The surface this nanobody covers on its target, a response regulator from Pedobacter, is mostly helical, with a few loop residues, and mixes hydrophobic side chains with charged and polar ones. All structures and changes in binding described here are computed, not measured in a laboratory.

Target sequence: MKKSTSNKWSCAVVDDDATMVTVLENYISQISKLKLVGSYTDPKEALNKLGQGQEVDFLFLDIKMEISGLDMARMLRNKINHIIFITAYKQFALEAFQVHCDHYLVKPVDFSKFLSAINDVVKRKRRQEILTAGFESKETY

Starting nanobody: EVQLVESGGGLVQAGGSLRLSCVASGITISSRPLAWYRQPPGNERDWVATIYDTKKIYADSVKGRFTVSRDNAKNTLYLQMNSLEPEDTATYYCWDSDNNIWGQGTLVTVSS

Predicted starting complex, target first:
């Protein structure tokens, strides 16, 4: 029995291109700290499930879909801890910052770029945890 | 305490119209994303429409027939439903995504 109770980051994928969803599912399967909790090619289904489900740590989200990924991000902001856009379109980067995304990746995205984006978010979260723990464990003199 | 109360549901003939209301208390609706969802009998809840700031977005099944709007003075979200079809039969809910609060729903039945 494993001793560690390390938390996995829950994640979901939304992209109306089923090939892209399969690629991202494969990338996620190679990252032990992630747990895929949903993958969707239909943004209506994704909105239905994610809007009324438990909080999710990462959402990997395409922009040009029946419901725009930018609109989905605005609607789901309080259900998703970290939003990473993965899209063929460079021109939405300004609008992505307006919805407070954590990263913006332009297709094609290989595993190295995908992993780097997640590591950047994890490192930022870990740095914040270390700073918080340092304050709380600061010695009293 | 945040509450959302829907009203305006009822029985209507196909081709008819209804306006649903969602009265909010404990929040000010004017600049937050608010949505309508519907749950057809025996089915999962489905997204219908969302309003945030001045932007309004709709599910394809209701585009051109339904209009979401809000009246900030009355703190009320509306769904105007025109050209109703039997497949629009459902319990309609409003949702405040910022607080993750749902109303109790109002039933719309569309008969042929």
């Amino acid at each position: 029995m494993k001793k560690s109770t390390s938390n996995k980051w829950s994640c979901a994928v939304v992209d109306d291109d089923a090939t892209m969803v399969t690629v991202l599912e494969n990338y996620i399967s190679q990252i032990s700290k992630l747990k895929l909790v949903g993958s969707y090619t239909d943004p209506k289904e994704a909105l239905n499930k994610l809007g009324q489900g438990q909080e999710v740590d990462f959402l990997f989200l395409d922009i040009k879909m029946e419901i725009s990924g930018l609109d989905m991000a605005r609607m789901l902001r309080n259900k998703i801890n970290h939003i990473i856009f993965i899209t063929a379109y460079k021109q939405f980067a300004l609008e992505a910052f307006q919805v407070h995304c954590d990263h913006y990746l332009v297709k094609p995205v290989d595993f190295s770029k995908f992993l780097s984006a997640i590591n950047d978010v994890v490192k930022r979260k870990r740095r914040q945890e270390i700073l918080t723990a340092g304050f709380e464990s600061k010695e009293t003199y | 305490e945040v509450q959302l109360v829907e009203s305006g549901g009822g029985l209507v003939q196909a081709g008819g119209s209804l306006r649903l209301s969602c009265v909010a208390s404990g929040i000010t609706i004017s600049s937050r994303p608010l949505a309508w969802y519907r749950q057809p009998p025996g089915n999962e809840r489905d997204w219908v429409a969302t309003i945030y700031d001045t932007k309004k977005i709709y599910a394809d099944s209701v585009k051109g027939r339904f209009t979401v709007s809000r009246d900030n003075a009355k703190n009320t979200l509306y769904l105007q439903m025109n050209s109703l079809e039997p497949e629009d039969t459902a319990t309609y809910y409003c949702w405040d995504s910022d607080n993750n609060i749902w109303g109790q729903g109002t039933l719309v039945t569309v008969s042929s």

Residues are numbered sequentially along each chain, not by an antibody scheme, and every mutation is in the binder.

## Round 1: position 98

What does D98Q do in CDR3? Predicted affinity is lower. Asp98 makes a backbone hydrogen bond to target Asn78, but the glutamine variant cannot be placed reliably, so the cause is unclear.

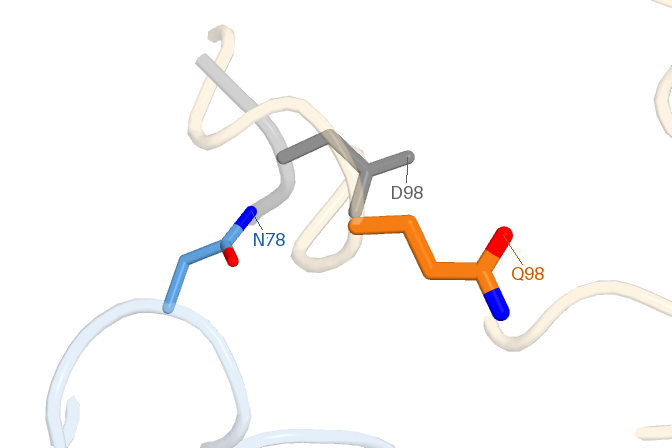
D98Q near target Asn78, with the old side chain gray, the new one orange and the target blue. Throughout, dashed lines are the polar contacts of just the one model drawn; the text counts only contacts that most of the models share.

## Round 2: positions 97 and 100

What about S97Y and N100D together in CDR3? The modelled interface improves, and both carry forward. Ser97 only grazes the target, whereas Tyr97 rests against its Leu47, Gly51, Met75 and Leu76. Asp100 turns a faint contact with target Lys79 into a salt bridge. Covering hydrophobic surface and pairing charges could each contribute.

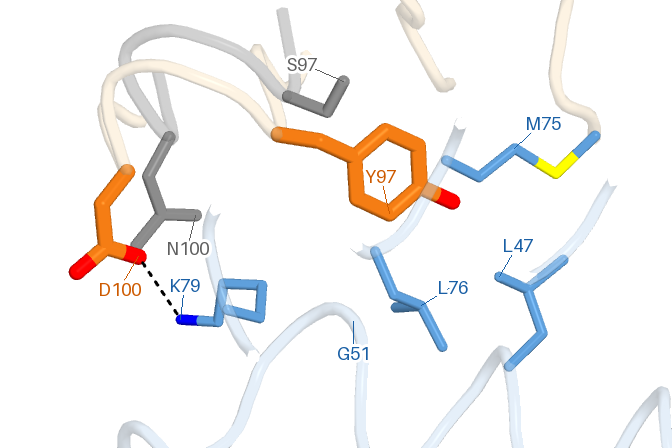
S97Y and N100D with target Leu47, Gly51, Met75, Leu76 and Lys79.

## Round 3: position 33

How does P33W fare in CDR1? Predicted affinity is much lower. Pro33 nestles against target Arg74 and Met75. The variant has no dependable placement, perhaps because tryptophan is too bulky here.

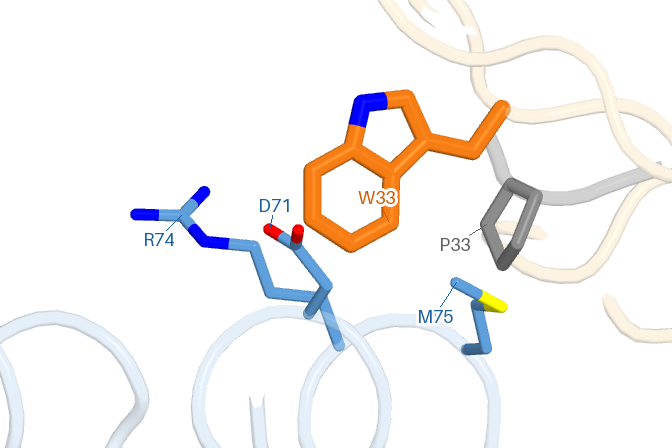
P33W with target Asp71, Arg74 and Met75.

## Round 4: positions 57 and 98

What if I57L in CDR2 accompanies D98T? The modelled interaction gets far weaker. Ile57 lies against target Ile67 and Met75, while Asp98 now pairs with target Arg74 and hydrogen-bonds to Asn78. The new contacts are uncertain, and neither mutation can be blamed alone.

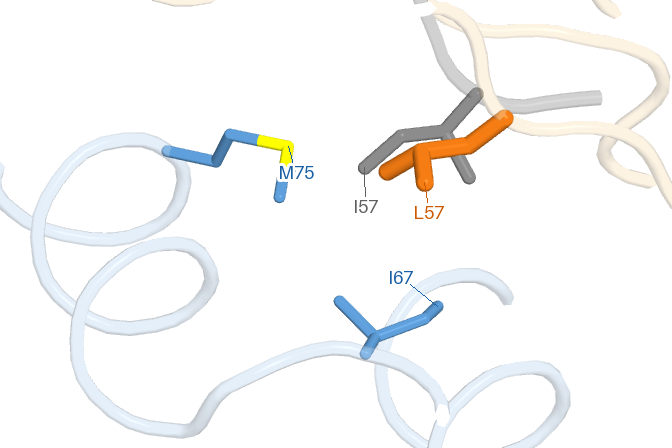
I57L with target Ile67 and Met75.

## Round 5: position 99

What follows from N99S in CDR3? It is expected to help, and joins the best design so far. Asn99 has no stable partner, and Ser99 merely brushes target Asn78, so the contacts do not explain the gain.

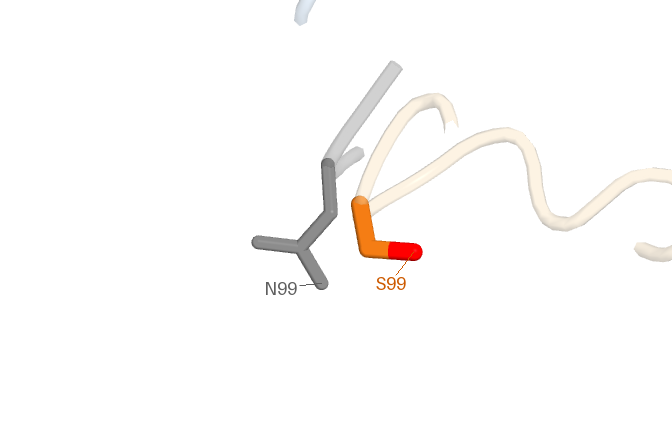
N99S, with no target residue near enough to draw.

## Round 6: position 98

How does D98L compare? The modelled interface deteriorates sharply. The backbone hydrogen bond to target Asn78 survives, which points to the side chain. A negative charge probably suits the neighbourhood of target Arg74 better than a hydrocarbon does.

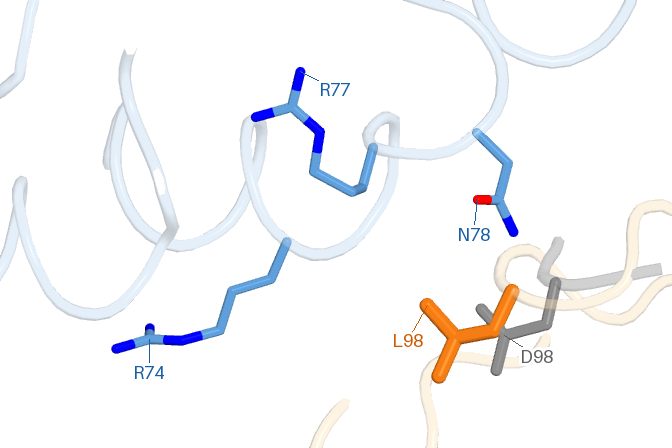
D98L with target Arg74, Arg77 and Asn78.

## Round 7: positions 97 and 98

And Y97S combined with D98Q? Predicted affinity is far lower. Ser97 touches target Met75 and hydrogen-bonds to its backbone, but lacks the tyrosine's contact with Leu47. Gln98 keeps the backbone bond to target Asn78 but carries no charge. Either loss may matter.

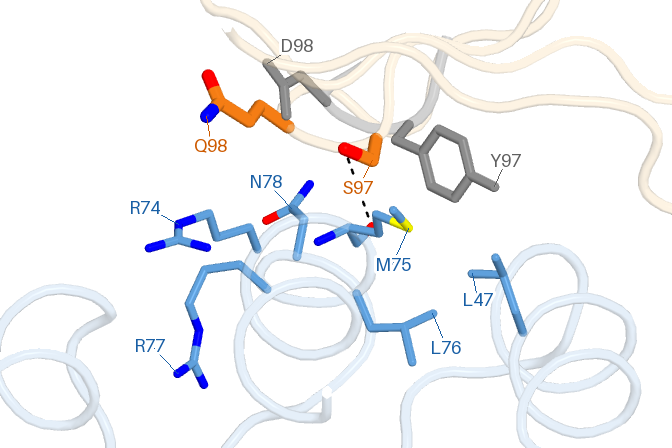
Y97S and D98Q with target residues including Leu47, Arg74, Met75 and Asn78.

## Round 8: position 57

What happens with I57F? The modelled interaction gets much stronger, and the mutation is kept. Both side chains contact target Ile67, but new contacts appear elsewhere: binder Pro33 meets target Arg74, binder Asp98 forms a salt bridge with that arginine, and binder Tyr97 gains a backbone hydrogen bond to target Asn78. The ring may seat the whole nanobody better.

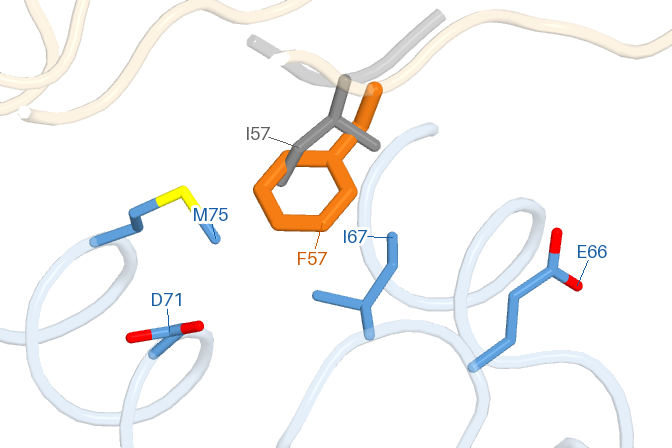
I57F with target Glu66, Ile67, Asp71 and Met75.

## Round 9: position 97

Which way does Y97R move things? It is expected to hurt badly. Tyr97 covers target Leu47 and Met75, a hydrophobic patch that probably suits a charged arginine poorly, although the variant's placement is too uncertain to confirm this.

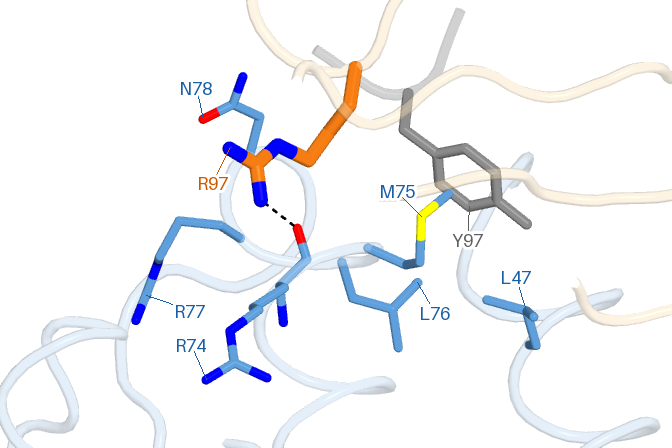
Y97R with target residues including Leu47, Arg74 and Met75.

## Round 10: position 55

What does K55S do in CDR2? The modelled interaction weakens. Lys55 lies along target Asp71 and forms a salt bridge with it. Short, neutral serine hardly reaches that residue, so the lost charge pair is the likely cause.

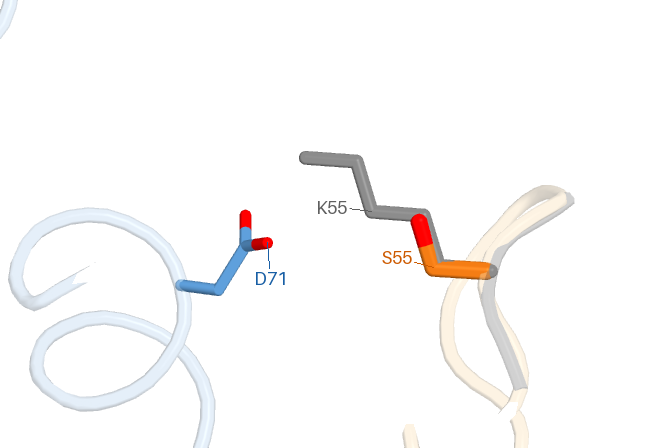
K55S with target Asp71.

## Round 11: positions 57 and 97

How do F57G and Y97F fare together? Predicted affinity is much lower, and no reliable arrangement emerges. Glycine removes the ring that meets target Ile67, while Phe97 lacks only the tyrosine's hydroxyl. The first change is chemically larger, but their effects cannot be separated.

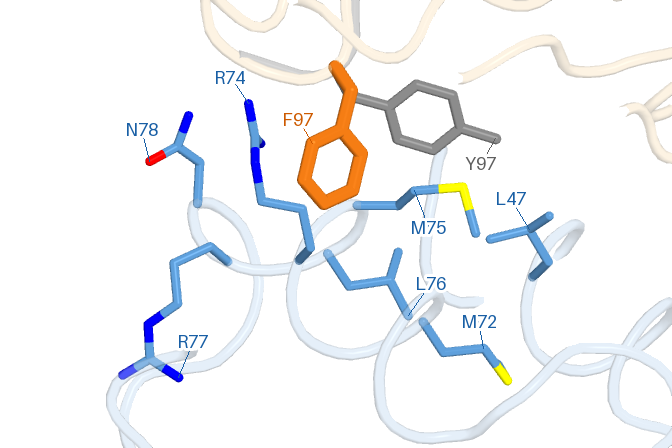
Y97F laid onto the earlier design's pose, with target residues including Leu47, Met75 and Asn78.

## Round 12: position 33

What comes of P33G? The modelled interface deteriorates greatly. Glycine gives up the proline's contacts with target Arg74 and Met75, and binder Asp98 loses its salt bridge. Since tryptophan also fares poorly, proline's compact, rigid shape seems to be what fits.

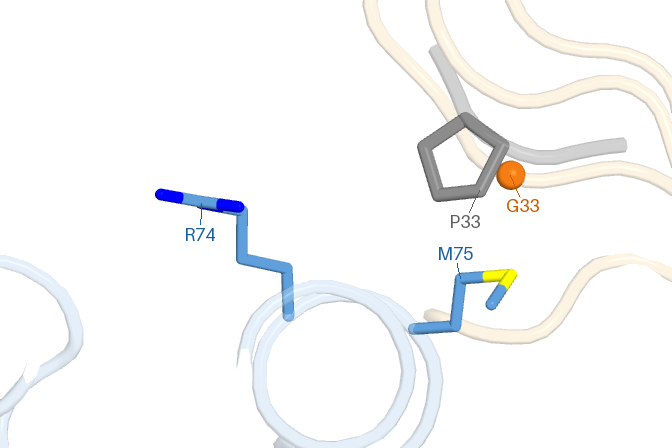
P33G with target Arg74 and Met75.

## Round 13: position 58

Where does Y58Q in CDR2 lead? Predicted affinity is about the same, so the best design so far retains tyrosine. A glancing contact with target Lys44 becomes a backbone hydrogen bond, while binder Tyr97 loses its bond to target Asn78, possibly an even trade.

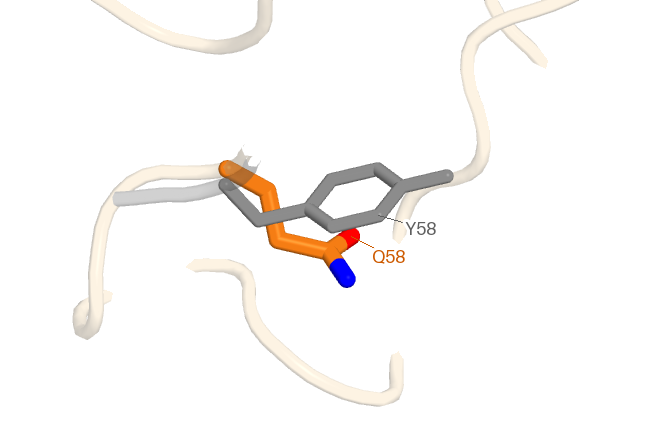
Y58Q, with no target residue close enough to show.

## Round 14: positions 57 and 97

What about F57I with Y97N? The pair is expected to hurt considerably. Ile57 contacts target Ile67 and Met75, and Asn97 swaps the ring's hydrophobic contacts for a hydrogen bond to the backbone of target Met75. Undoing round 8 could itself account for much of the loss, leaving asparagine's share unknown.

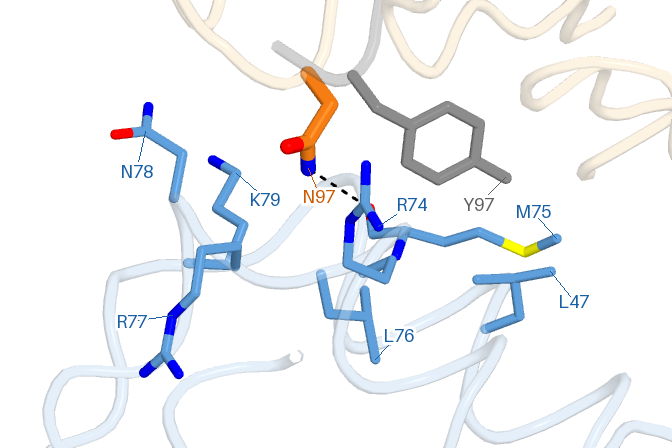
Y97N with target residues including Leu47, Met75 and Asn78.

## Round 15: position 95

How does W95D in CDR3 turn out? The modelled interaction becomes far weaker. Trp95 lies on target Gly51, which aspartate scarcely reaches, and binder Tyr37 loses its hydrogen bonds to the target backbone at Leu47 and Asn48. Glycine's lack of a side chain plausibly leaves a flat spot suited to a broad ring.

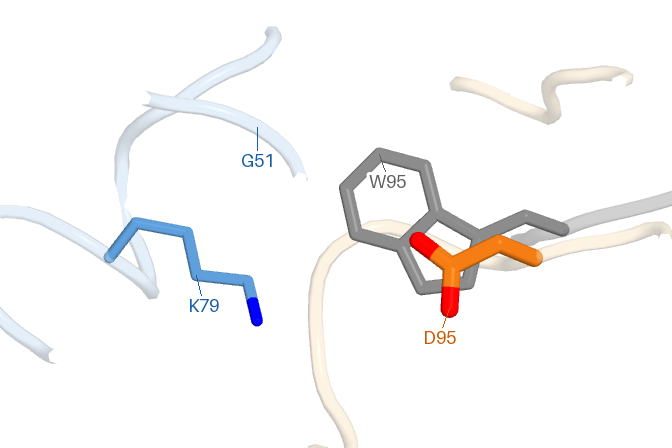
W95D with target Gly51 and Lys79.

## Round 16: position 50

What is the effect of T50L in CDR2? Predicted affinity is far lower. Thr50 only skims target Leu47 and Met75. Leucine presses against that methionine, but binder Tyr37 again loses its bonds to the target backbone, suggesting that the extra bulk shifts the fit.

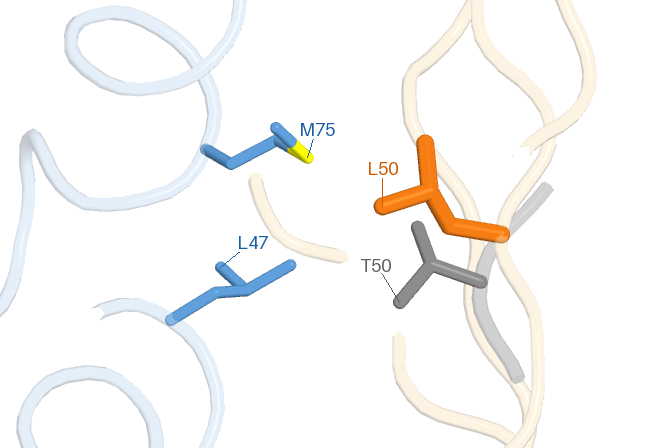
T50L with target Leu47 and Met75.

## What this target wants

The best design overall comes from round 8 and carries I57F, S97Y, N99S and N100D. Its predicted affinity is much higher than the starting nanobody's, and its interface is modelled with confidence.

Final sequence: EVQLVESGGGLVQAGGSLRLSCVASGITISSRPLAWYRQPPGNERDWVATIYDTKKFYADSVKGRFTVSRDNAKNTLYLQMNSLEPEDTATYYCWDYDSDIWGQGTLVTVSS

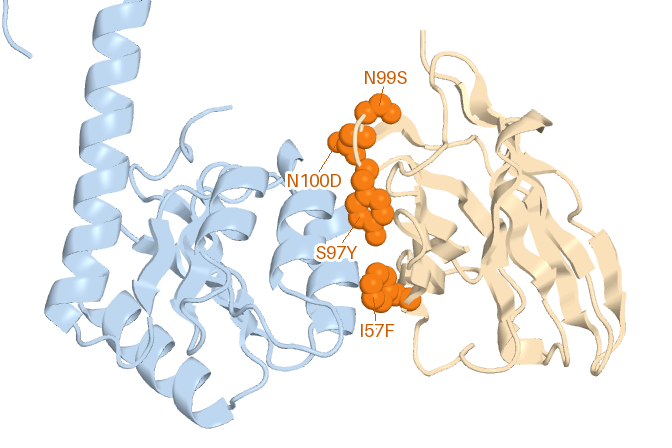
The whole final complex, target pale blue and binder pale orange, with side chains that differ from the start as orange spheres.

The predictions favor aromatic rings over the target's nonpolar surface: Phe57 on Ile67, Trp95 on Gly51, and Tyr97 on Leu47 and Met75. Around these they favor complementary charges, with binder Lys55, Asp98 and Asp100 facing target Asp71, Arg74 and Lys79 respectively, although Asp100 is never tested alone. Serine is preferred to asparagine at binder position 99, for unclear reasons. The unchanged framework also takes part, with Tyr37 and Trp47 meeting target Leu47 and Asn48, and Glu44 pairing with target Lys49.

In the binder, the predictions argue against replacing the rings at 95 and 97 with charged side chains, or removing the charges at 55 and 98. Beside target Met75 they favor keeping the compact Pro33 and Thr50, and avoiding both added bulk there and a flexible glycine at 33.